Client: What surface does this binder cover on its target, ribosome-binding factor A from Deferribacter?

Consultant: A patch of helices, strands and loops, where exposed isoleucines and tyrosines lie beside charged side chains. The binder, a 71-residue miniprotein, meets it with two helices. All structures and effects here are predictions, with no measurements behind them.

Client: The target sequence is MEKGYRARRVSELIREELSKLIIYEVKDPLVKSVIITAVKVSNDLSLAKIYFRSYDLEMDLNDVLKGLNRSKGFLRENIKKSLRLKKIPSLEFYIDDVVDEGLKIDNIIKKLHDS

The starting binder is DKKLREYIENFMKNVDKYMKRIEESPGSNSGEAKKLLYLIKYFKDFMSFHDKKKAKRLKKYEKELEKLISQ

Computed backbone of the complex, before any changes:
């Protein structure tokens, strides 16, 4: 399909930088508990899909998503500066529902973290 | 740094809380156990880099959760 080397590398860099921004720079209480579980950048580098959860299992992830969307401009600008990208992907945030879907479908999803 | 430590402490505080809840009622907390295992698997490498003692505790929890889920 694609080699994806450049998109994969940018994905890793965005994940690292975004995690730092959440720890050090973000002030929104809804966003402070975020864990970035995956970043997938499109092959043309126009879009970054960012998957997240909260380390607080009782947190309403839809409220966290709203907080992330409010912070999107700030996050995108800081990623651009830190990574020195001429063109930065648009950021789209998604609730990581892998475990929630596994709970609905039964035990099949358990194999994700194993052999 | 101080903000990094606070983030790590808050993460562990939540993990410890949910582990205790799961251990107190193993059969009734299967969904919570799966959610917690998911978080631990994604965070343990980060923790190993920053706090080896807490990383060791996460690995212990990981093994315990895998056992509970597979029962």
């Amino acid at each position: 399909m694609e080699k994806g080397y450049r998109a994969r590398r940018v994905s890793e860099l965005i994940r690292e930088e975004l995690s730092k921004l959440i720890i050090y720079e973000v002030k929104d209480p809804l966003v402070k508990s975020v864990i970035i579980t995956a970043v997938k950048v499109s092959n043309d580098l126009s879009l970054a899909k960012i998957y997240f959860r909260s380390y607080d299992l009782e947190m309403d992830l839809n409220d966290v998503l709203k907080g992330l969307n409010r912070s999107k401009g700030f996050l995108r600008e800081n990623i651009k500066k830190s990574l020195r990208l001429k063109k930065i992907p648009s950021l789209e945030f998604y609730i990581d529902d892998v475990v929630d879907e596994g709970l609905k479908i039964d035990n099949i999803i358990k194999k994700l973290h194993d052999s | 740094d101080k903000k990094l430590r606070e983030y790590i402490e808050n993460f562990m505080k939540n993990v410890d809380k949910y582990m205790k809840r799961i251990e107190e009622s193993p059969g009734s907390n299967s969904g919570e156990a799966k959610k917690l295992l998911y978080l631990i698997k994604y965070f343990k490498d980060f923790m190993s880099f920053h706090d080896k003692k807490k990383a060791k505790r996460l690995k212990k929890y990981e093994k315990e959760l895998e056992k509970l889920i597979s029962q």

Binder Lys3 touches target Tyr24, Glu32 grazes target Leu57, and Leu39 rests on target Tyr55 and Leu57. Suppose p.Lys3Arg, p.Glu32Lys and p.Leu39Glu go in together. What happens to binding?

Consultant: It would probably weaken, so the starting design stays. Arg3 sits near the target's like-charged Lys27, Lys32 leans on Leu57, and Glu39 keeps Tyr55 but loses Leu57. Repulsion or a charge against a greasy surface could be responsible, but the swaps cannot be separated.

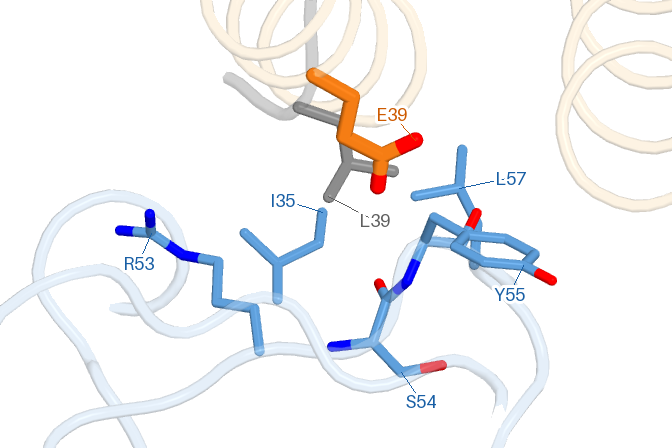
The p.Leu39Glu swap near target Ile35, Tyr55 and Leu57, with the old side chain gray, the new one orange and target residues blue. Dashes in these pictures mark polar contacts in a single prediction; the description keeps to bonds found in a majority of the models.

Client: Binder Asn10 touches target Tyr55, while Gly31 and Glu32 skim target Leu103 and Leu57, respectively. Are p.Asn10Leu, p.Gly31Trp and p.Glu32Phe together likely to make it stickier?

Consultant: No, likely less sticky. No reliable bound arrangement emerges. The added bulk may crowd the interface, though no single swap can be blamed.

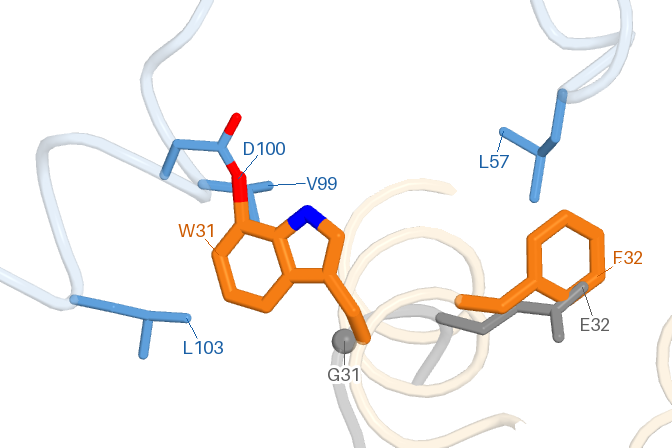
The p.Gly31Trp and p.Glu32Phe swaps with target Leu57, Val99, Asp100 and Leu103.

Client: How does p.Leu39Ile alone, at that contact with target Tyr55 and Leu57, compare with the starting design?

Consultant: It is predicted to bind more tightly and becomes the best design so far. Ile39 keeps both partners. Binder Leu36 now reaches target Leu57 and binder Tyr42 hydrogen-bonds to target Arg15, though some first-helix contacts lapse. Isoleucine branches closer to the backbone, which may seat the second helix better.

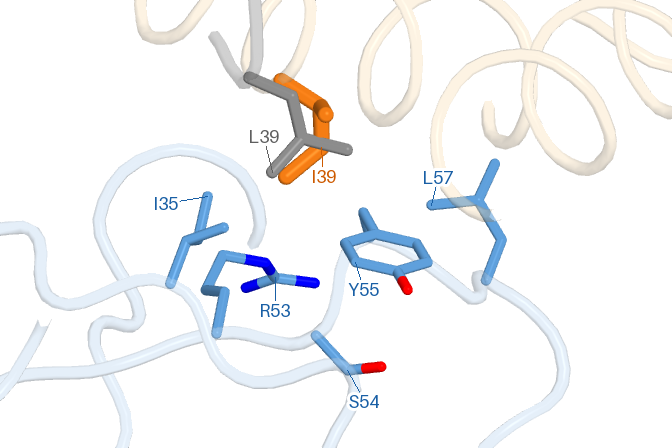
The p.Leu39Ile swap with target Ile35, Tyr55 and Leu57.

Client: In that design, binder Phe11 lies against target Tyr55. Is the effect of p.Phe11Val on affinity positive, negative or null?

Consultant: Positive, as modelled, and it is carried forward. Val11 still touches Tyr55, which binder Phe43 now also reaches, and binder Lys35 forms a salt bridge with target Asp100. Other contacts fade, but the smaller side chain may let its neighbors settle around Tyr55.

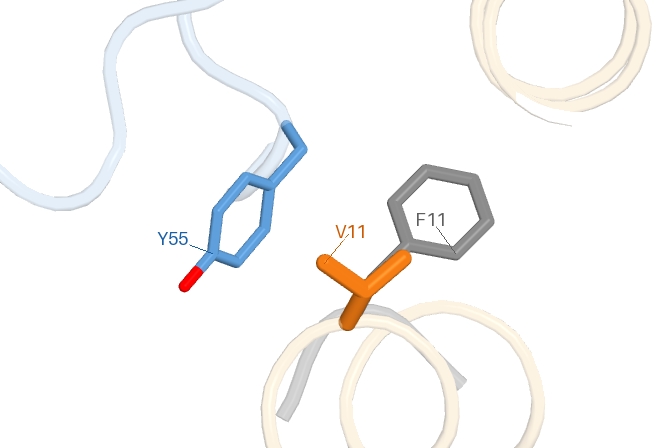
The p.Phe11Val swap beside target Tyr55.

Client: Binder Asn10 now only brushes target Tyr55. Is p.Asn10Met predicted to strengthen or weaken binding?

Consultant: Neither; predicted binding stays about the same, so Asn10 stays. Methionine reaches target Lys32 instead, a contact that seems to add little.

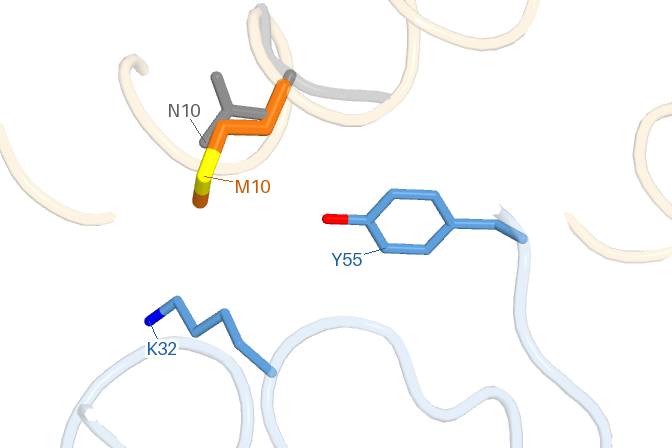
The p.Asn10Met swap with target Lys32 and Tyr55.

Client: Besides that light Asn10 contact, binder Lys3 touches target Tyr24 and hydrogen-bonds to its backbone, while Tyr42 lies on target Ile35 and Ile36, bonding to the latter's backbone. Is the binder improved by combining p.Lys3Pro, p.Asn10Asp and p.Tyr42His?

Consultant: It appears so in the predictions, making this the best design so far. Pro3 stays against Tyr24 and His42 against Ile35, without the backbone bonds, while Asp10 nestles against Tyr55 and hydrogen-bonds to it. Carboxylates accept hydrogen bonds well, and proline can suit the start of a helix, but the credit belongs to the set.

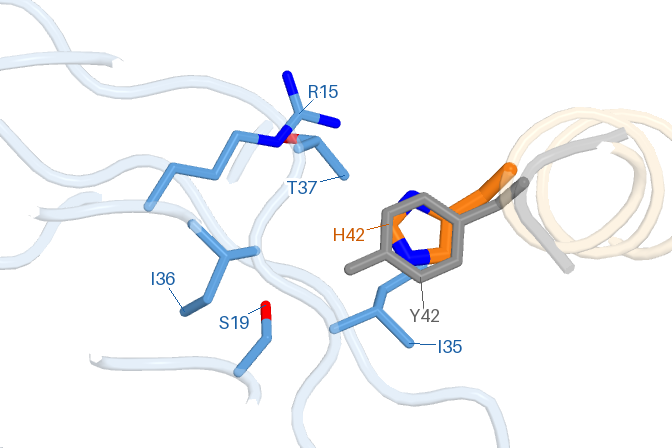
The p.Tyr42His swap with target Arg15, Ile35, Ile36 and Thr37.

Client: Binder Tyr38 sits against target Arg53, Asp96 and Val99, hydrogen-bonding to Asp96. Suppose p.Tyr38Lys is introduced. What happens?

Consultant: Binding would probably weaken. Lysine gives up those contacts and puts a positive charge near Arg53, and the salt bridge from binder Lys34 to target Asp106 disappears. This spot seems to suit a broad, uncharged ring with a hydroxyl.

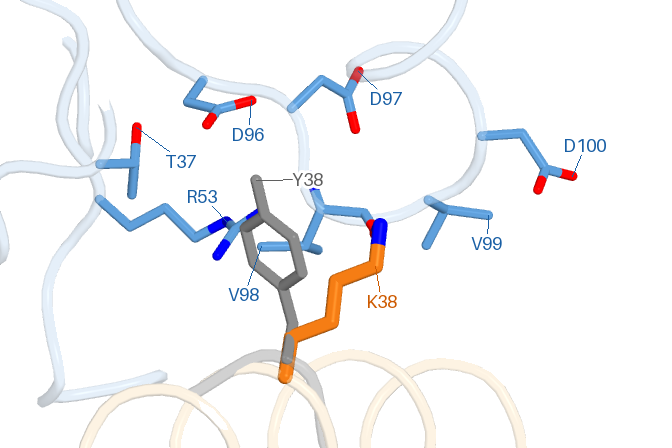
The p.Tyr38Lys swap with target Arg53, Asp96 and Val99.

Client: Binder Ile39 now rests on target Tyr55. Is going back with p.Ile39Leu likely to make the binder stickier?

Consultant: No, likely less sticky, so isoleucine stays. Leucine touches target Ile35 as well as Tyr55, but binder His42 shifts from Ile35 to target Thr37, and binder Asp10 loses its bond to Tyr55. Isoleucine is thus favored in both backgrounds, presumably for its shape.

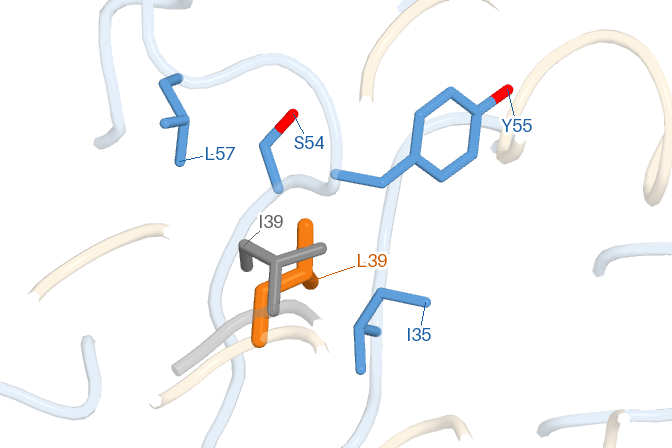
The p.Ile39Leu swap with target Ile35, Tyr55 and Leu57.

Client: Binder Tyr18 covers target Asp56, Leu57 and Glu58, hydrogen-bonding to Asp56 and the Glu58 backbone. How does p.Tyr18Phe compare with the best design so far?

Consultant: It is expected to bind about equally well and is not adopted. The ring covers the same loop without the hydrogen bonds, so the hydroxyl looks dispensable.

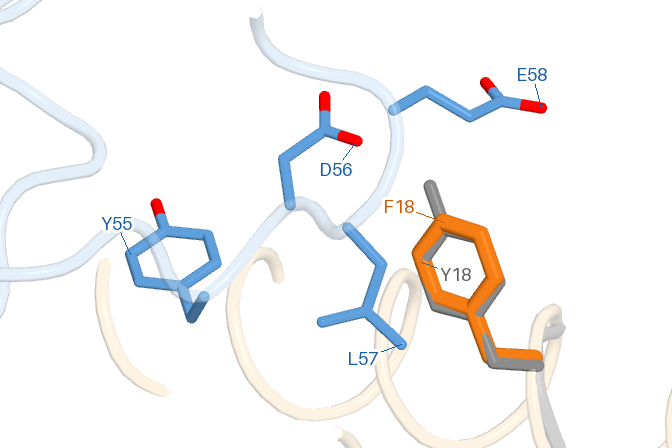
The p.Tyr18Phe swap with target Asp56, Leu57 and Glu58.

Client: Binder Arg21 forms a salt bridge with target Glu58. Is the effect of p.Arg21Ile positive, negative or null?

Consultant: Essentially null, by prediction. Ile21 finds no lasting partner, while binder Tyr18 gains a hydrogen bond to Glu58. Water competes for exposed charges, which may make this bridge cheap to lose.

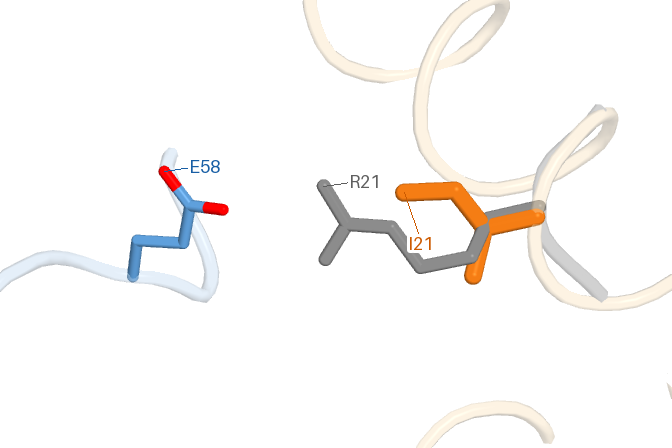
The p.Arg21Ile swap near target Glu58.

Client: Binder Asn14 tucks against target Tyr55 and Asp56. Is p.Asn14Thr predicted to strengthen or weaken binding?

Consultant: It is predicted to weaken it greatly, leaving no trustworthy docked structure. Threonine is also small and polar, but its branch near the backbone may not fit against this loop.

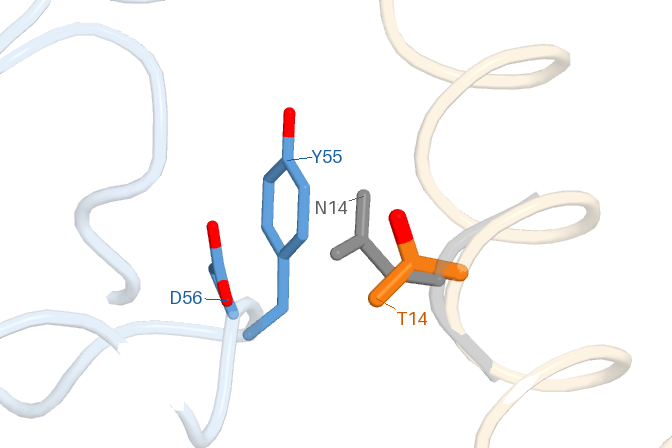
The p.Asn14Thr variant laid onto the earlier design's pose, with target Tyr55 and Asp56.

Client: Binder Phe43 contacts target Ile35 and Tyr55. Is the binder improved by p.Phe43Val?

Consultant: It appears not; computed binding hardly changes. Valine keeps Ile35 and lets go of Tyr55, so a smaller hydrophobic group seems sufficient. Phe43 stays.

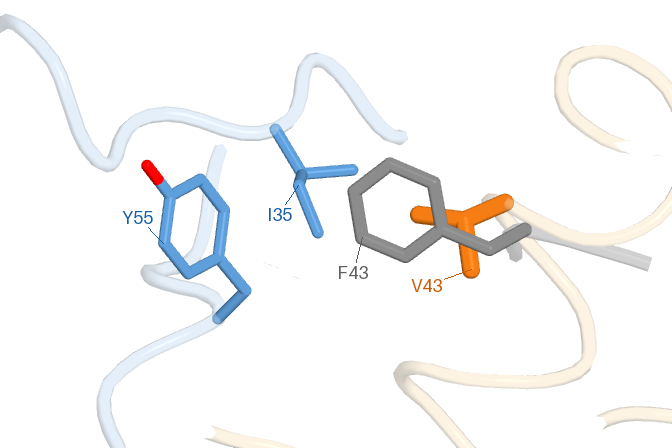
The p.Phe43Val swap with target Ile35 and Tyr55.

Client: Suppose p.Asn14Tyr replaces the asparagine beside target Tyr55 and Asp56. What happens then?

Consultant: Binding would probably weaken sharply, again with no dependable placement of the binder. Taken with threonine, this suggests a tight spot suited to asparagine's shape, although no contacts are available to confirm that.

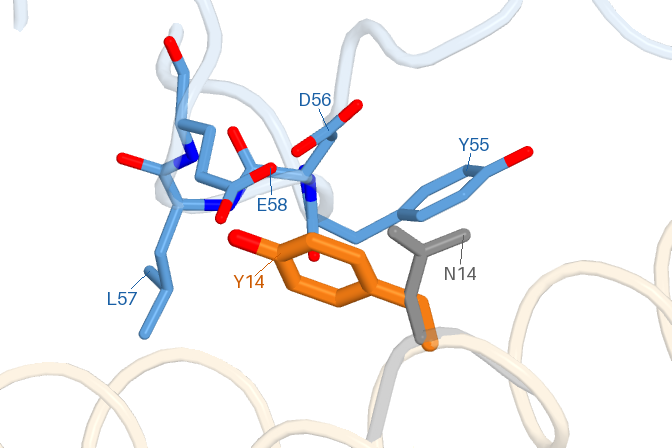
The p.Asn14Tyr variant laid onto the earlier design's pose, with target Tyr55, Asp56, Leu57 and Glu58.

Client: Returning to binder Tyr18, which lies over target Asp56 through Glu58, is p.Tyr18Lys likely to make the binder stickier?

Consultant: No, likely about unchanged. Lys18 touches Leu57 and pairs with Glu58, while binder Lys17 loses its own bridge to Glu58. Even the ring seems replaceable, perhaps because lysine's long carbon chain still covers Leu57.

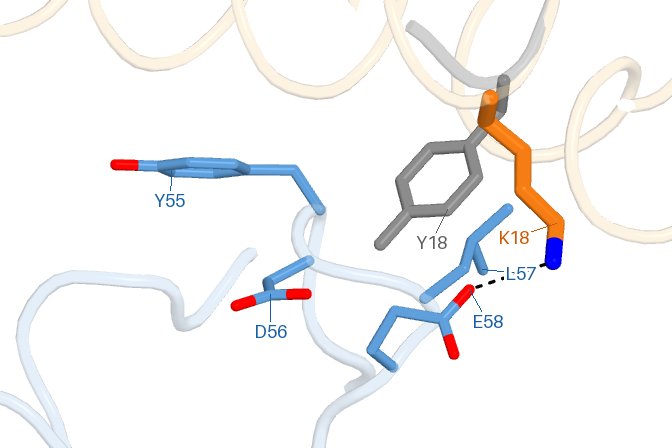
The p.Tyr18Lys swap with target Asp56, Leu57 and Glu58.

Client: Binder Arg21 pairs with target Glu58, Lys35 touches target Leu57 and Val99 near the like-charged Arg53, and Phe46 meets target Ile23. How does a design with p.Arg21Tyr, p.Lys35Gln and p.Phe46Trp compare with the best design so far?

Consultant: Its predicted binding is much the same, and it is set aside. Gln35 keeps Leu57 and hydrogen-bonds to Arg53, but Tyr21 has no stable partner and Trp46 only grazes Ile23. Gains and losses may cancel, or all may be small.

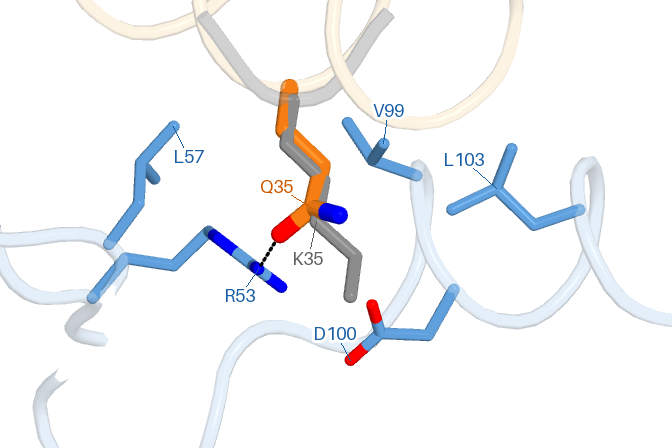
The p.Lys35Gln swap with target Arg53, Leu57 and Val99.

Client: Binder Glu32 just reaches target Leu57. Is the effect of p.Glu32Lys alone positive, negative or null?

Consultant: Roughly null, as modelled. Lysine is just as distant, so charge seems unimportant here. That hints that its companions caused the earlier loss, though the binder has changed since.

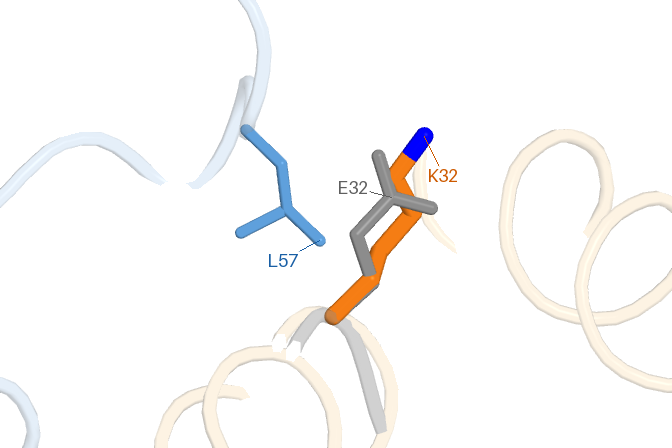
The p.Glu32Lys swap near target Leu57.

Client: Is p.Lys35Val, where the lysine touches target Leu57 and Val99 close to Arg53, predicted to strengthen or weaken binding?

Consultant: Neither; predicted binding holds about level. Valine keeps both hydrophobic contacts and removes the like charge, so that repulsion probably costs little.

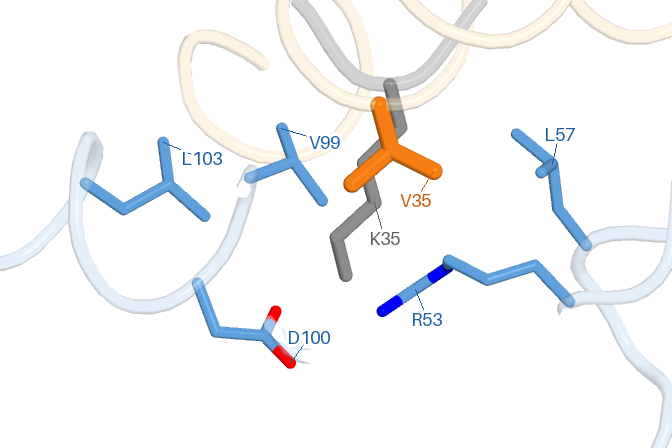
The p.Lys35Val swap with target Arg53, Leu57 and Val99.

Client: Which design comes out best overall?

Consultant: The one carrying p.Lys3Pro, p.Asn10Asp, p.Phe11Val, p.Leu39Ile and p.Tyr42His. It is predicted to bind far better than the start, with a confidently modelled interface.

Its sequence is DKPLREYIEDVMKNVDKYMKRIEESPGSNSGEAKKLLYIIKHFKDFMSFHDKKKAKRLKKYEKELEKLISQ

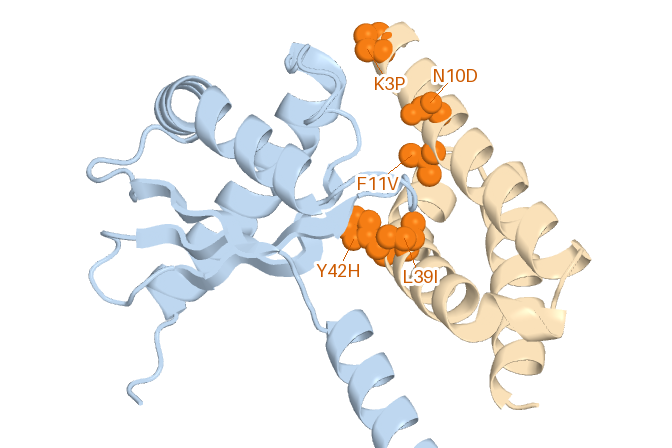
The whole final complex, with the target pale blue, the binder pale orange and side chains that differ from the start as orange spheres.

Client: So what does this target want from a binder?

Consultant: The predictions favor a close fit around the target's Tyr55 loop. On the binder, that means asparagine at 14, valine over phenylalanine at 11, and isoleucine over leucine at 39. They also favor tyrosine at 38, against target Arg53, Asp96 and Val99. Pro3, Asp10 and His42 are supported only as a group. Binder Leu4, Tyr7, Phe43 and Phe46 supply hydrophobic cover for target Ile23 and Ile35, though valine serves at 43. Binder positions 18, 21, 32 and 35 tolerate changes in charge, with no predicted gain.

The predictions argue against threonine or tyrosine at 14 and lysine at 38. Less certainly, since these come with other swaps, they disfavor glutamate at 39 and large aromatics at 31 and 32.